User: The target is a GNAT acetyltransferase domain-containing protein from Bacillaceae: MKNIESNSYVDFLDIRDYAIAGQIFSLQQSAYQVEAKLIGTQKIPPLMETLEQLMDCGETFLGYYEQEELIGALSYKRKGGEVDIYRMMVNPDHFRKGIAKNLLYDLERRHGDVKQILISTGAQNLPAVKLYEKLGFIVIGDTVVCEGLILSRFLKIKG
The starting minibinder is: MTEPQRNAEAVRQRYVAASRRLADAPNDPDVIIDYHNTAQDFVLANADATADDPEMEDDLEKLNFFMLAFSGFARRKLQ

Predicted complex (target, then binder):
């Protein structure tokens, strides 16, 4: 029972380091194969993003490692007192292990001084409410990106 | 197939078509908006088609993580 949870950790990922960016790229390819199979096409933006585009995306990454393998990641941008989450990826072979929750806890711990931690997704994506509530978020309203594109905003409840 | 499953297949076919248009014109605002909205329709239709199947909850979660990433992409391109 003792020592059974060793070898997993969360750390910042330097997206500008070619080897680290390669690990994130490989995780992204694995994570979005499930979506590609459900849709029936490989022509989806995360699978079409190049390594160079990923390295230049301007997002900050946290990675979840287990036995030195990167098996989960999130990305965000921080501006002022807000952290805005842009990506969440989990290796499909490691689903239902609390990886997304651990990434969010680590994000909140590292940014204890921010006023808000946010996720945004399409306003008509009604199934997302249950998911993000399970991850500790509440819906707080909509934002208009442009005509024809409205996102709902979700705020992380600290605790 | 149930009626929700037939609807989900029709939405999937429209989504595949939107994916091809986005691949051909990835910076066109109207194409990006259409792709976002058809992806959203696909997530909703998939959730409806699998409503009483707990084994499919993982697939819905993965689709919602995809929608998070694409909403970020759309914001980067359209703002």
């Amino acid at each position: 029972m003792k020592n059974i949870e060793s070898n997993s950790y969360v750390d910042f990922l330097d997206i500008r380091d070619y080897a680290i960016a390669g690990q994130i790229f490989s995780l992204q390819q694995s994570a979005y194969q499930v979506e590609a199979k459900l849709i029936g096409t490989q022509k989806i933006p995360p699978l079409m993003e190049t390594l160079e585009q990923l390295m230049d995306c301007g997002e900050t990454f946290l990675g979840y490692y287990e036995q030195e393998e990167l098996i989960g990641a999130l990305s965000y941008k921080r501006k002022g007192g807000e952290v805005d989450i842009y990506r969440m990826m989990v290796n499909p072979d490691h689903f239902r292990k609390g990886i997304a929750k651990n990434l969010l806890y680590d994000l909140e711990r590292r940014h204890g001084d921010v006023k808000q931690i946010l996720i945004s997704t399409g306003a008509q994506n009604l199934p997302a409410v249950k998911l993000y509530e399970k991850l500790g978020f509440i819906v707080i309203g909509d934002t208009v990106v442009c005509e024809g594109l409205i996102l709902s905003r979700f705020l992380k409840i600290k605790g | 197939m149930t009626e929700p499953q037939r609807n989900a297949e029709a939405v999937r076919q429209r989504y595949v078509a939107a994916s091809r248009r986005l691949a051909d014109a990835p910076n066109d605002p109207d194409v990006i908006i259409d792709y976002h909205n058809t992806a959203q329709d696909f997530v909703l239709a998939n959730a409806d088609a699998t409503a009483d199947d707990p084994e499919m909850e993982d697939d819905l979660e993965k689709l919602n993580f995809f929608m998070l990433a694409f909403s970020g992409f759309a914001r980067r391109k359209l703002q």
Where do they meet?

Model: The binder has three helices. Helix 1 lies against target Ile39 and Pro45, helix 2 reaches the target loops around Ala123 and Gly148, and helix 3 crosses target Tyr32, Tyr86, Met88 and Leu131. All structures and outcomes here are predictions, and real binding may differ.

User: What does D58V+N64I+L68Y do?

Model: Computed binding goes down sharply. In the starting binder, Asp58 forms a salt bridge with target Arg96, Asn64 hydrogen-bonds to target Asn125, and Leu68 rests on the target strand around Tyr86. The mutant cannot be placed reliably, so lost polar bonds and crowding by tyrosine are only possible causes.

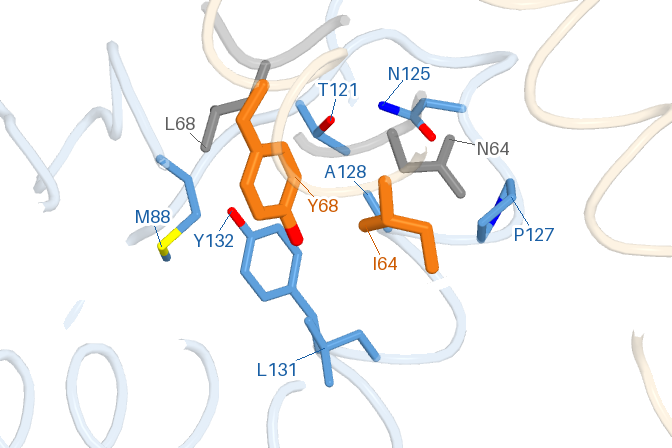
L68Y and N64I near target Met88, Asn125 and Tyr132, with old side chains gray, new ones orange and target residues blue. Throughout, dashed lines are the polar contacts of just the one model drawn; some don't hold up in repeat predictions, and the text doesn't count them.

User: And F66Y+R75E+R76E?

Model: This also sends computed binding far down, leaving no dependable pose. Binder Phe66 sits among target Tyr32, Pro45 and Pro46, where a hydroxyl may fit poorly. Binder Arg75 and Arg76 pair with target Asp84 and Glu59, so glutamates would probably turn attraction into repulsion.

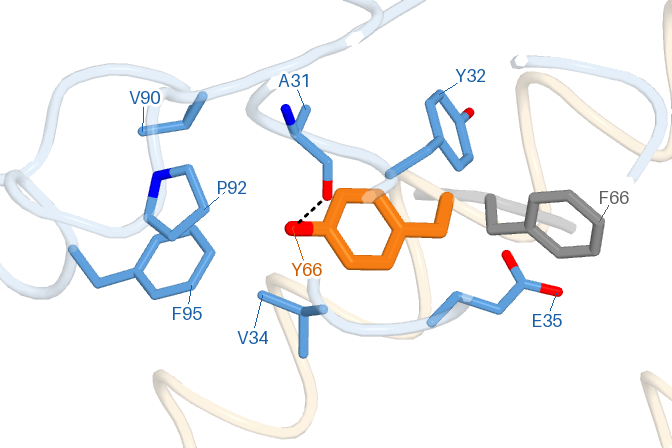
F66Y with target Tyr32, Val34 and Glu35.

User: What about A23W alone?

Model: Computed binding goes up greatly, making this the current lead. The helix 1 alanine touches target Lys43 and Met48, while tryptophan lies against Pro45 and Met48. Its broad ring plausibly covers more of that nonpolar patch.

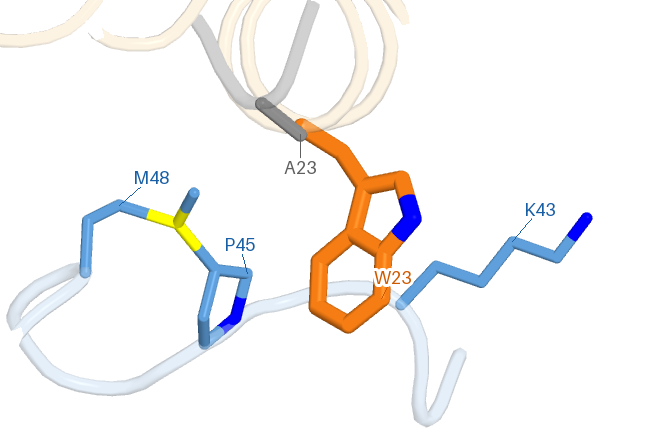
A23W with target Lys43, Pro45 and Met48.

User: How does R12L+Y35R+F42D compare with that lead?

Model: Computed binding drops steeply. Binder Arg12 hydrogen-bonds to the backbone of target Ile39, Tyr35 grazes target Ile44, and Phe42 covers target Leu38 and Ile39. The mutant's placement is uncertain, but aspartate seems a poor partner for those greasy side chains.

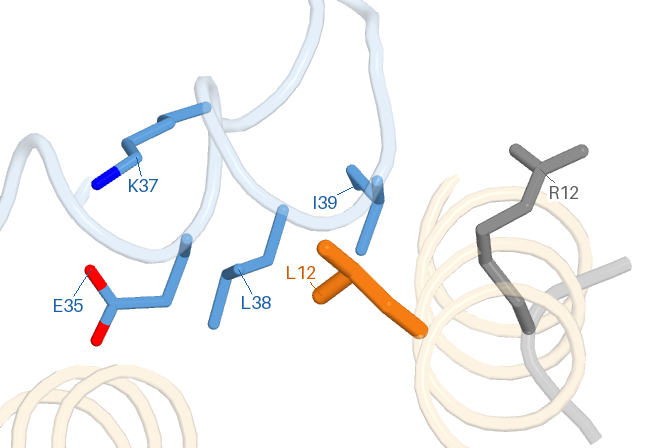
R12L, overlaid on the earlier design's pose, with target Leu38 and Ile39.

User: What happens with I33Y+N64I+F65Y?

Model: Computed binding goes down a long way. In the current lead, Ile33 meets target Cys146, Asn64 bonds to target Asn125, and Phe65 nestles among target Met88, Phe95, Leu131 and Leu135. No trustworthy pose emerges, though losing the amide or burying a hydroxyl could each be costly.

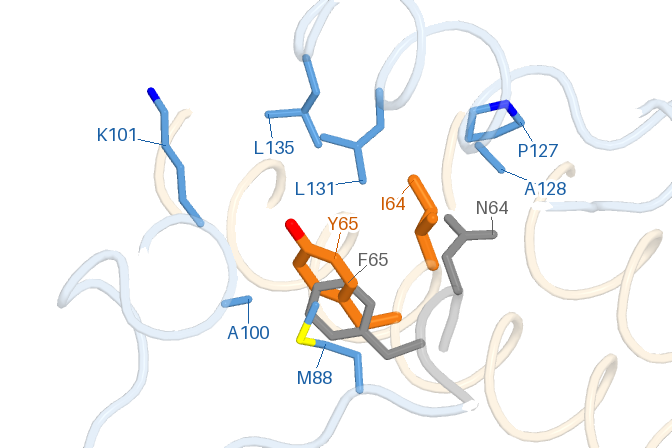
F65Y and N64I with target Met88, Leu131 and Leu135.

User: And Q40L+N46F+A74V?

Model: Computed binding rises, and this becomes the current lead. Binder Leu40 gives up a hydrogen bond to the backbone of target Ala123 but touches target Gly122 and Asn125. Phe46 reaches target Leu38 where asparagine had no stable partner, and Val74 settles on target Leu149, which alanine only brushed. The added nonpolar contact may help, though no mutation can be credited individually.

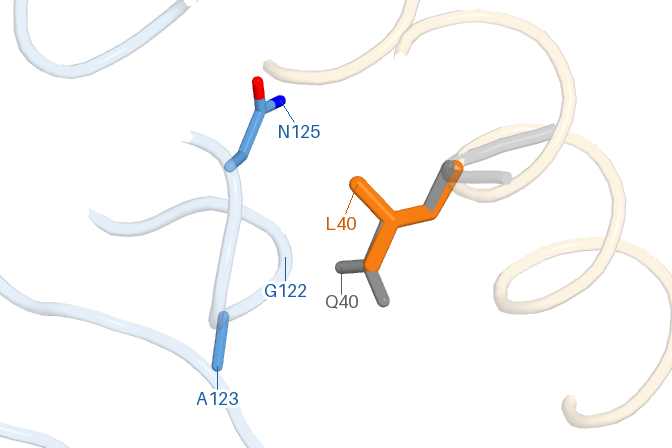
Q40L with target Gly122, Ala123 and Asn125.

User: What does W23A+F65L+L68I give?

Model: A large fall in computed binding. Binder Ala23 loses target Met48, Leu65 no longer reaches target Leu135, and Ile68 trades target Tyr86 for Tyr132. Thinner packing at several sites is a reasonable explanation.

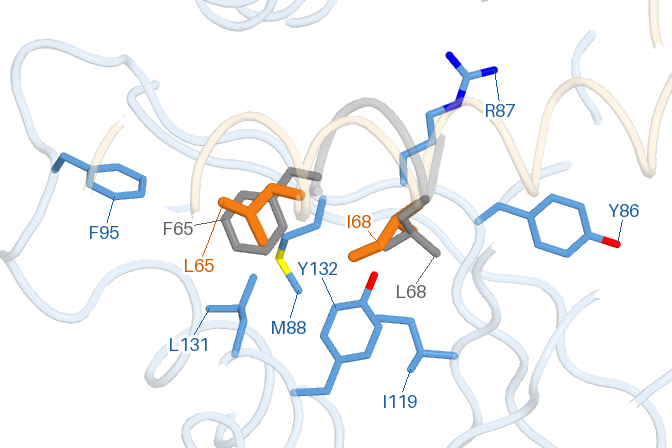
L68I and F65L with target Tyr86, Met88 and Leu131.

User: How about Y15L+L40Q+A69D?

Model: Computed binding goes up, so the current lead takes all three. Binder Leu15 keeps target Ile39 but loses tyrosine's hydrogen bond to target Glu35. Gln40 regains the backbone of target Ala123, and Asp69 fits against target Tyr32 and Pro46, where alanine made little contact. Position 40 has now changed in both directions within improved mutants, so neither residue is clearly preferred.

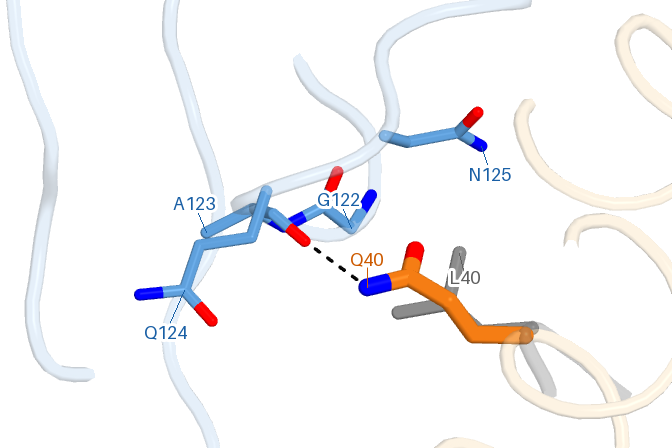
L40Q with target Gly122, Ala123 and Gln124.

User: And R12M+F46L+V74M?

Model: Computed binding goes down heavily. Binder Met12 still touches target Ile39 but lacks arginine's bond to its backbone. Leu46 scarcely reaches target Leu38, and Met74 keeps target Leu149 while losing Val145. A looser hold around target Leu38 and Ile39 may contribute.

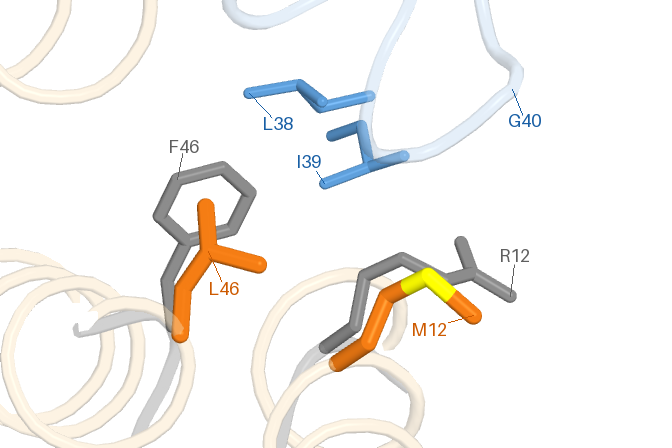
R12M and F46L with target Leu38 and Ile39.

User: What does M67W do by itself?

Model: It drives computed binding far down. Binder Met67 only skims target Thr121, whereas tryptophan presses on Thr121, Gly122 and Asn125. Binder Gln40 also loses its contact with Gly122, suggesting that the ring crowds this loop. More contact need not mean a better fit.

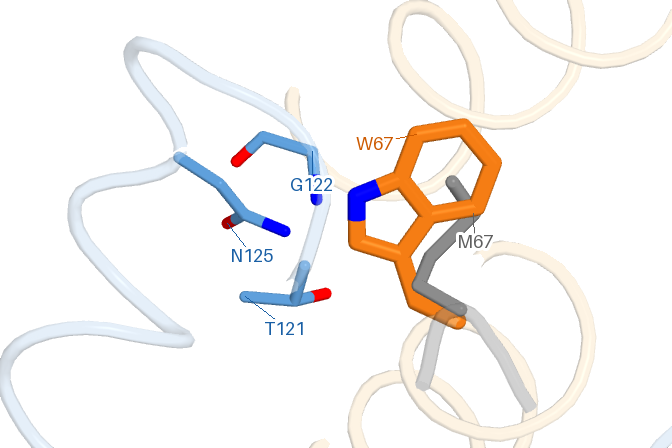
M67W with target Thr121, Gly122 and Asn125.

User: What about R12I+D59W+R76Q?

Model: Computed binding goes down. Binder Ile12 loses the backbone bond to target Ile39, and Gln76 loses the salt bridge to target Glu59. Trp59 keeps target Leu38 and adds Val34, apparently too little to compensate.

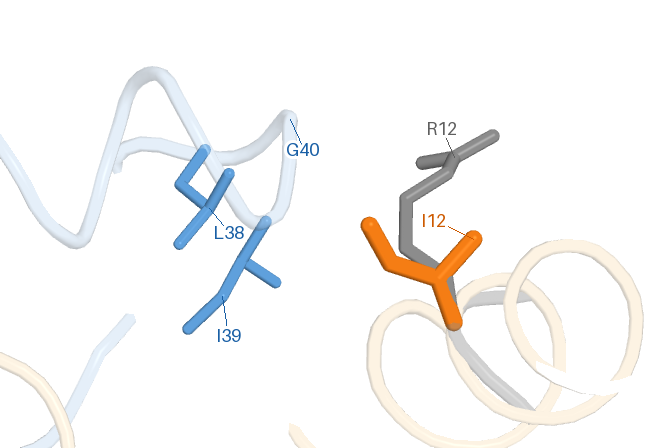
R12I with target Leu38, Ile39 and Gly40.

User: And L22V+I33W+D58W?

Model: This mutant lowers computed binding. Binder Val22 retains target Pro45, while Trp33 leaves target Cys146 and hydrogen-bonds to the backbone of Gly148. Trp58 lies on target Val90 and Phe95 but forfeits the salt bridge to Arg96, which may outweigh the new contacts.

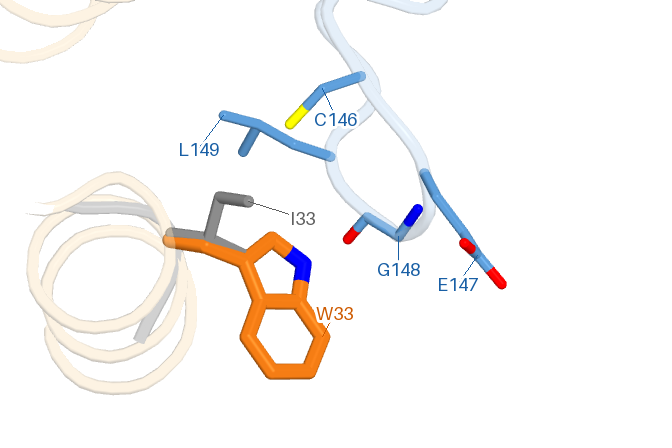
I33W with target Cys146, Gly148 and Leu149.

User: How does W23Y+L68Q+G72M fare?

Model: Computed binding falls sharply. Binder Tyr23 loses target Leu47. Gln68 leaves target Tyr86 and Arg87 to hydrogen-bond with Tyr132 and the Met88 backbone, while binder Met72 occupies the strand surface that glycine hardly met. Burying a polar group beside added bulk could be the problem.

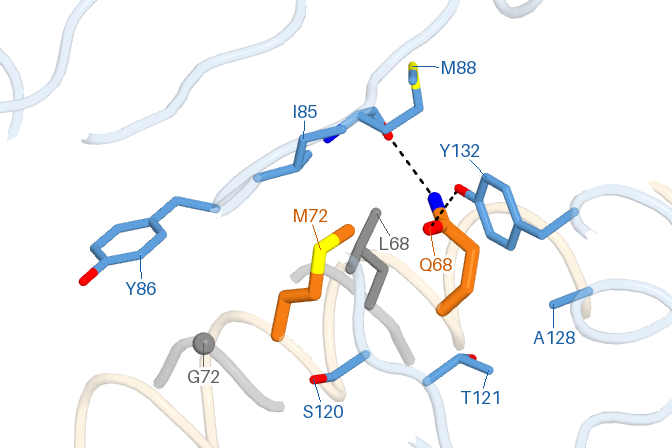
L68Q and G72M with target Tyr86, Met88 and Tyr132.

User: What about L22V+F65V+F66L?

Model: Computed binding declines. Binder Val22 slips off target Pro45, Val65 keeps target Met88 but loses Leu131 and Leu135, and Leu66 loses target Ile39 and Pro45. All remain hydrophobic, which suggests that size and shape matter too.

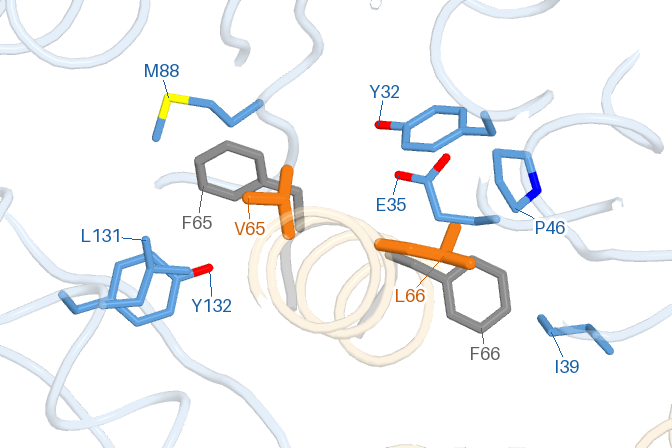
F66L and F65V with target Tyr32, Pro46 and Met88.

User: And W23A alone?

Model: Computed binding is essentially unchanged, and the current lead keeps Trp23. Alanine retains target Lys43 while losing Leu47 and Met48. Given tryptophan's large earlier benefit, the mutations adopted since may make it dispensable, but the contacts do not settle why.

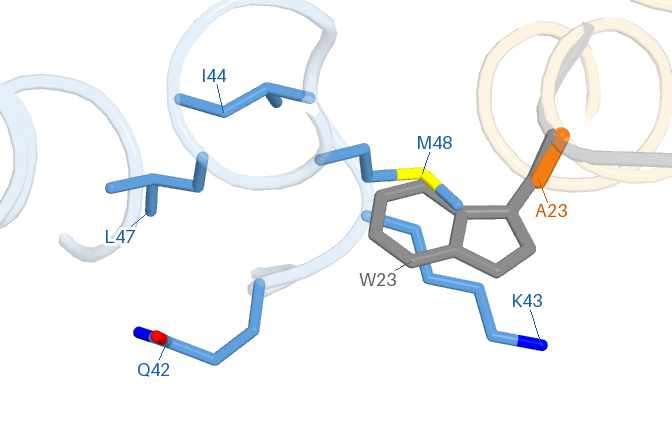
W23A with target Lys43, Leu47 and Met48.

User: What does L60S+F66E+L78I do?

Model: Computed binding goes down steeply, and the binder shifts position. Its Ser60 loses target Pro127, while Ile78 keeps target Val145 and adds Leu149. Glu66 retains only a faint touch on target Tyr32, probably because a charge is unwelcome in the largely nonpolar pocket that phenylalanine filled.

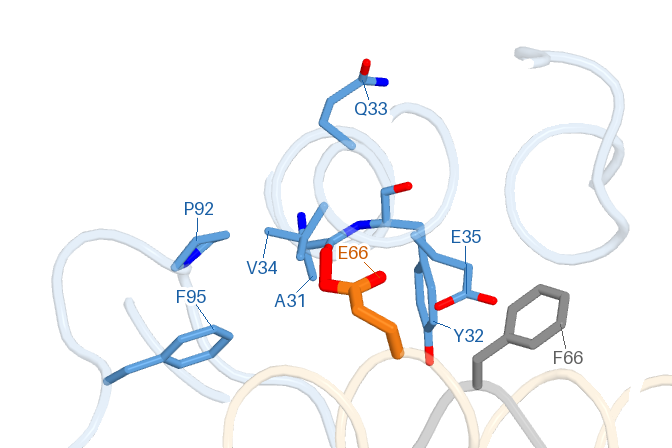
F66E with target Tyr32, Val34 and Glu35.

User: How about Q40N?

Model: Computed binding holds about level, so Gln40 stays. The shorter amide preserves the contact with target Gly122 and the bond to the Ala123 backbone, which may explain the tolerance. An added hydrogen bond to target Asn125 brings no evident gain.

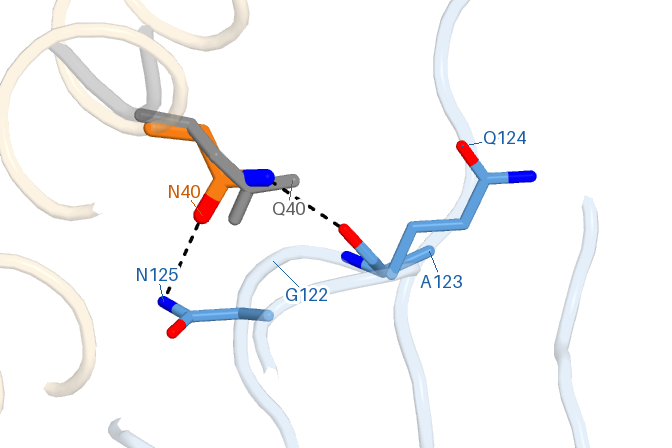
Q40N with target Gly122, Ala123 and Asn125.

User: And R20M+F46L+L63Y?

Model: Computed binding goes far down. Binder Met20 newly touches target Lys43, Leu46 still meets target Leu38, and Tyr63 extends from Leu38 onto Ile39, which binder Phe42 loses. Tyrosine may be crowding its neighbors, though both mutants containing F46L fall steeply, so the cause is unresolved.

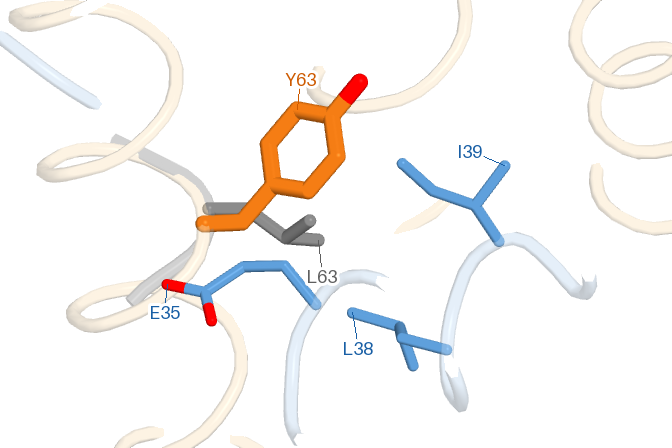
L63Y with target Glu35, Leu38 and Ile39.

User: Which design comes out best overall?

Model: The current lead, carrying Y15L+A23W+N46F+A69D+A74V: MTEPQRNAEAVRQRLVAASRRLWDAPNDPDVIIDYHNTAQDFVLAFADATADDPEMEDDLEKLNFFMLDFSGFVRRKLQ
Its computed binding is far above that of the start, and its interface is confidently predicted.

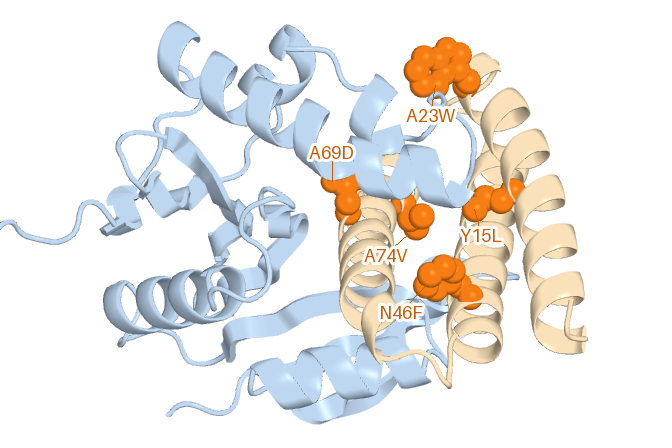
The whole final complex, with the target pale blue, the binder pale orange and side chains that differ from the start as orange spheres.

User: What does this target want from a binder?

Model: The predictions favor a hydrophobic center on helix 3: Phe65 against target Met88, Leu131 and Leu135, Phe66 against target Tyr32 and Pro45, and Leu68 against target Tyr86. Around it, they favor binder Phe42 and Phe46 over target Ile39 and Leu38, and a compact Val74 by target Leu149. Binder Trp23 helps greatly in one setting and little in another, and position 40 accepts either amide.

The favored designs also keep their polar partners: binder Arg12 with the backbone of target Ile39, Asn64 with target Asn125, Asp58 with target Arg96, and Arg75 and Arg76 with target Asp84 and Glu59.

The clearest thing to avoid is tryptophan at binder position 67. The predictions also disfavor shrinking the central phenylalanines, putting acids at 42 or 66, and removing or reversing the salt bridges, although those lessons come from combined mutations and are less certain for any single position.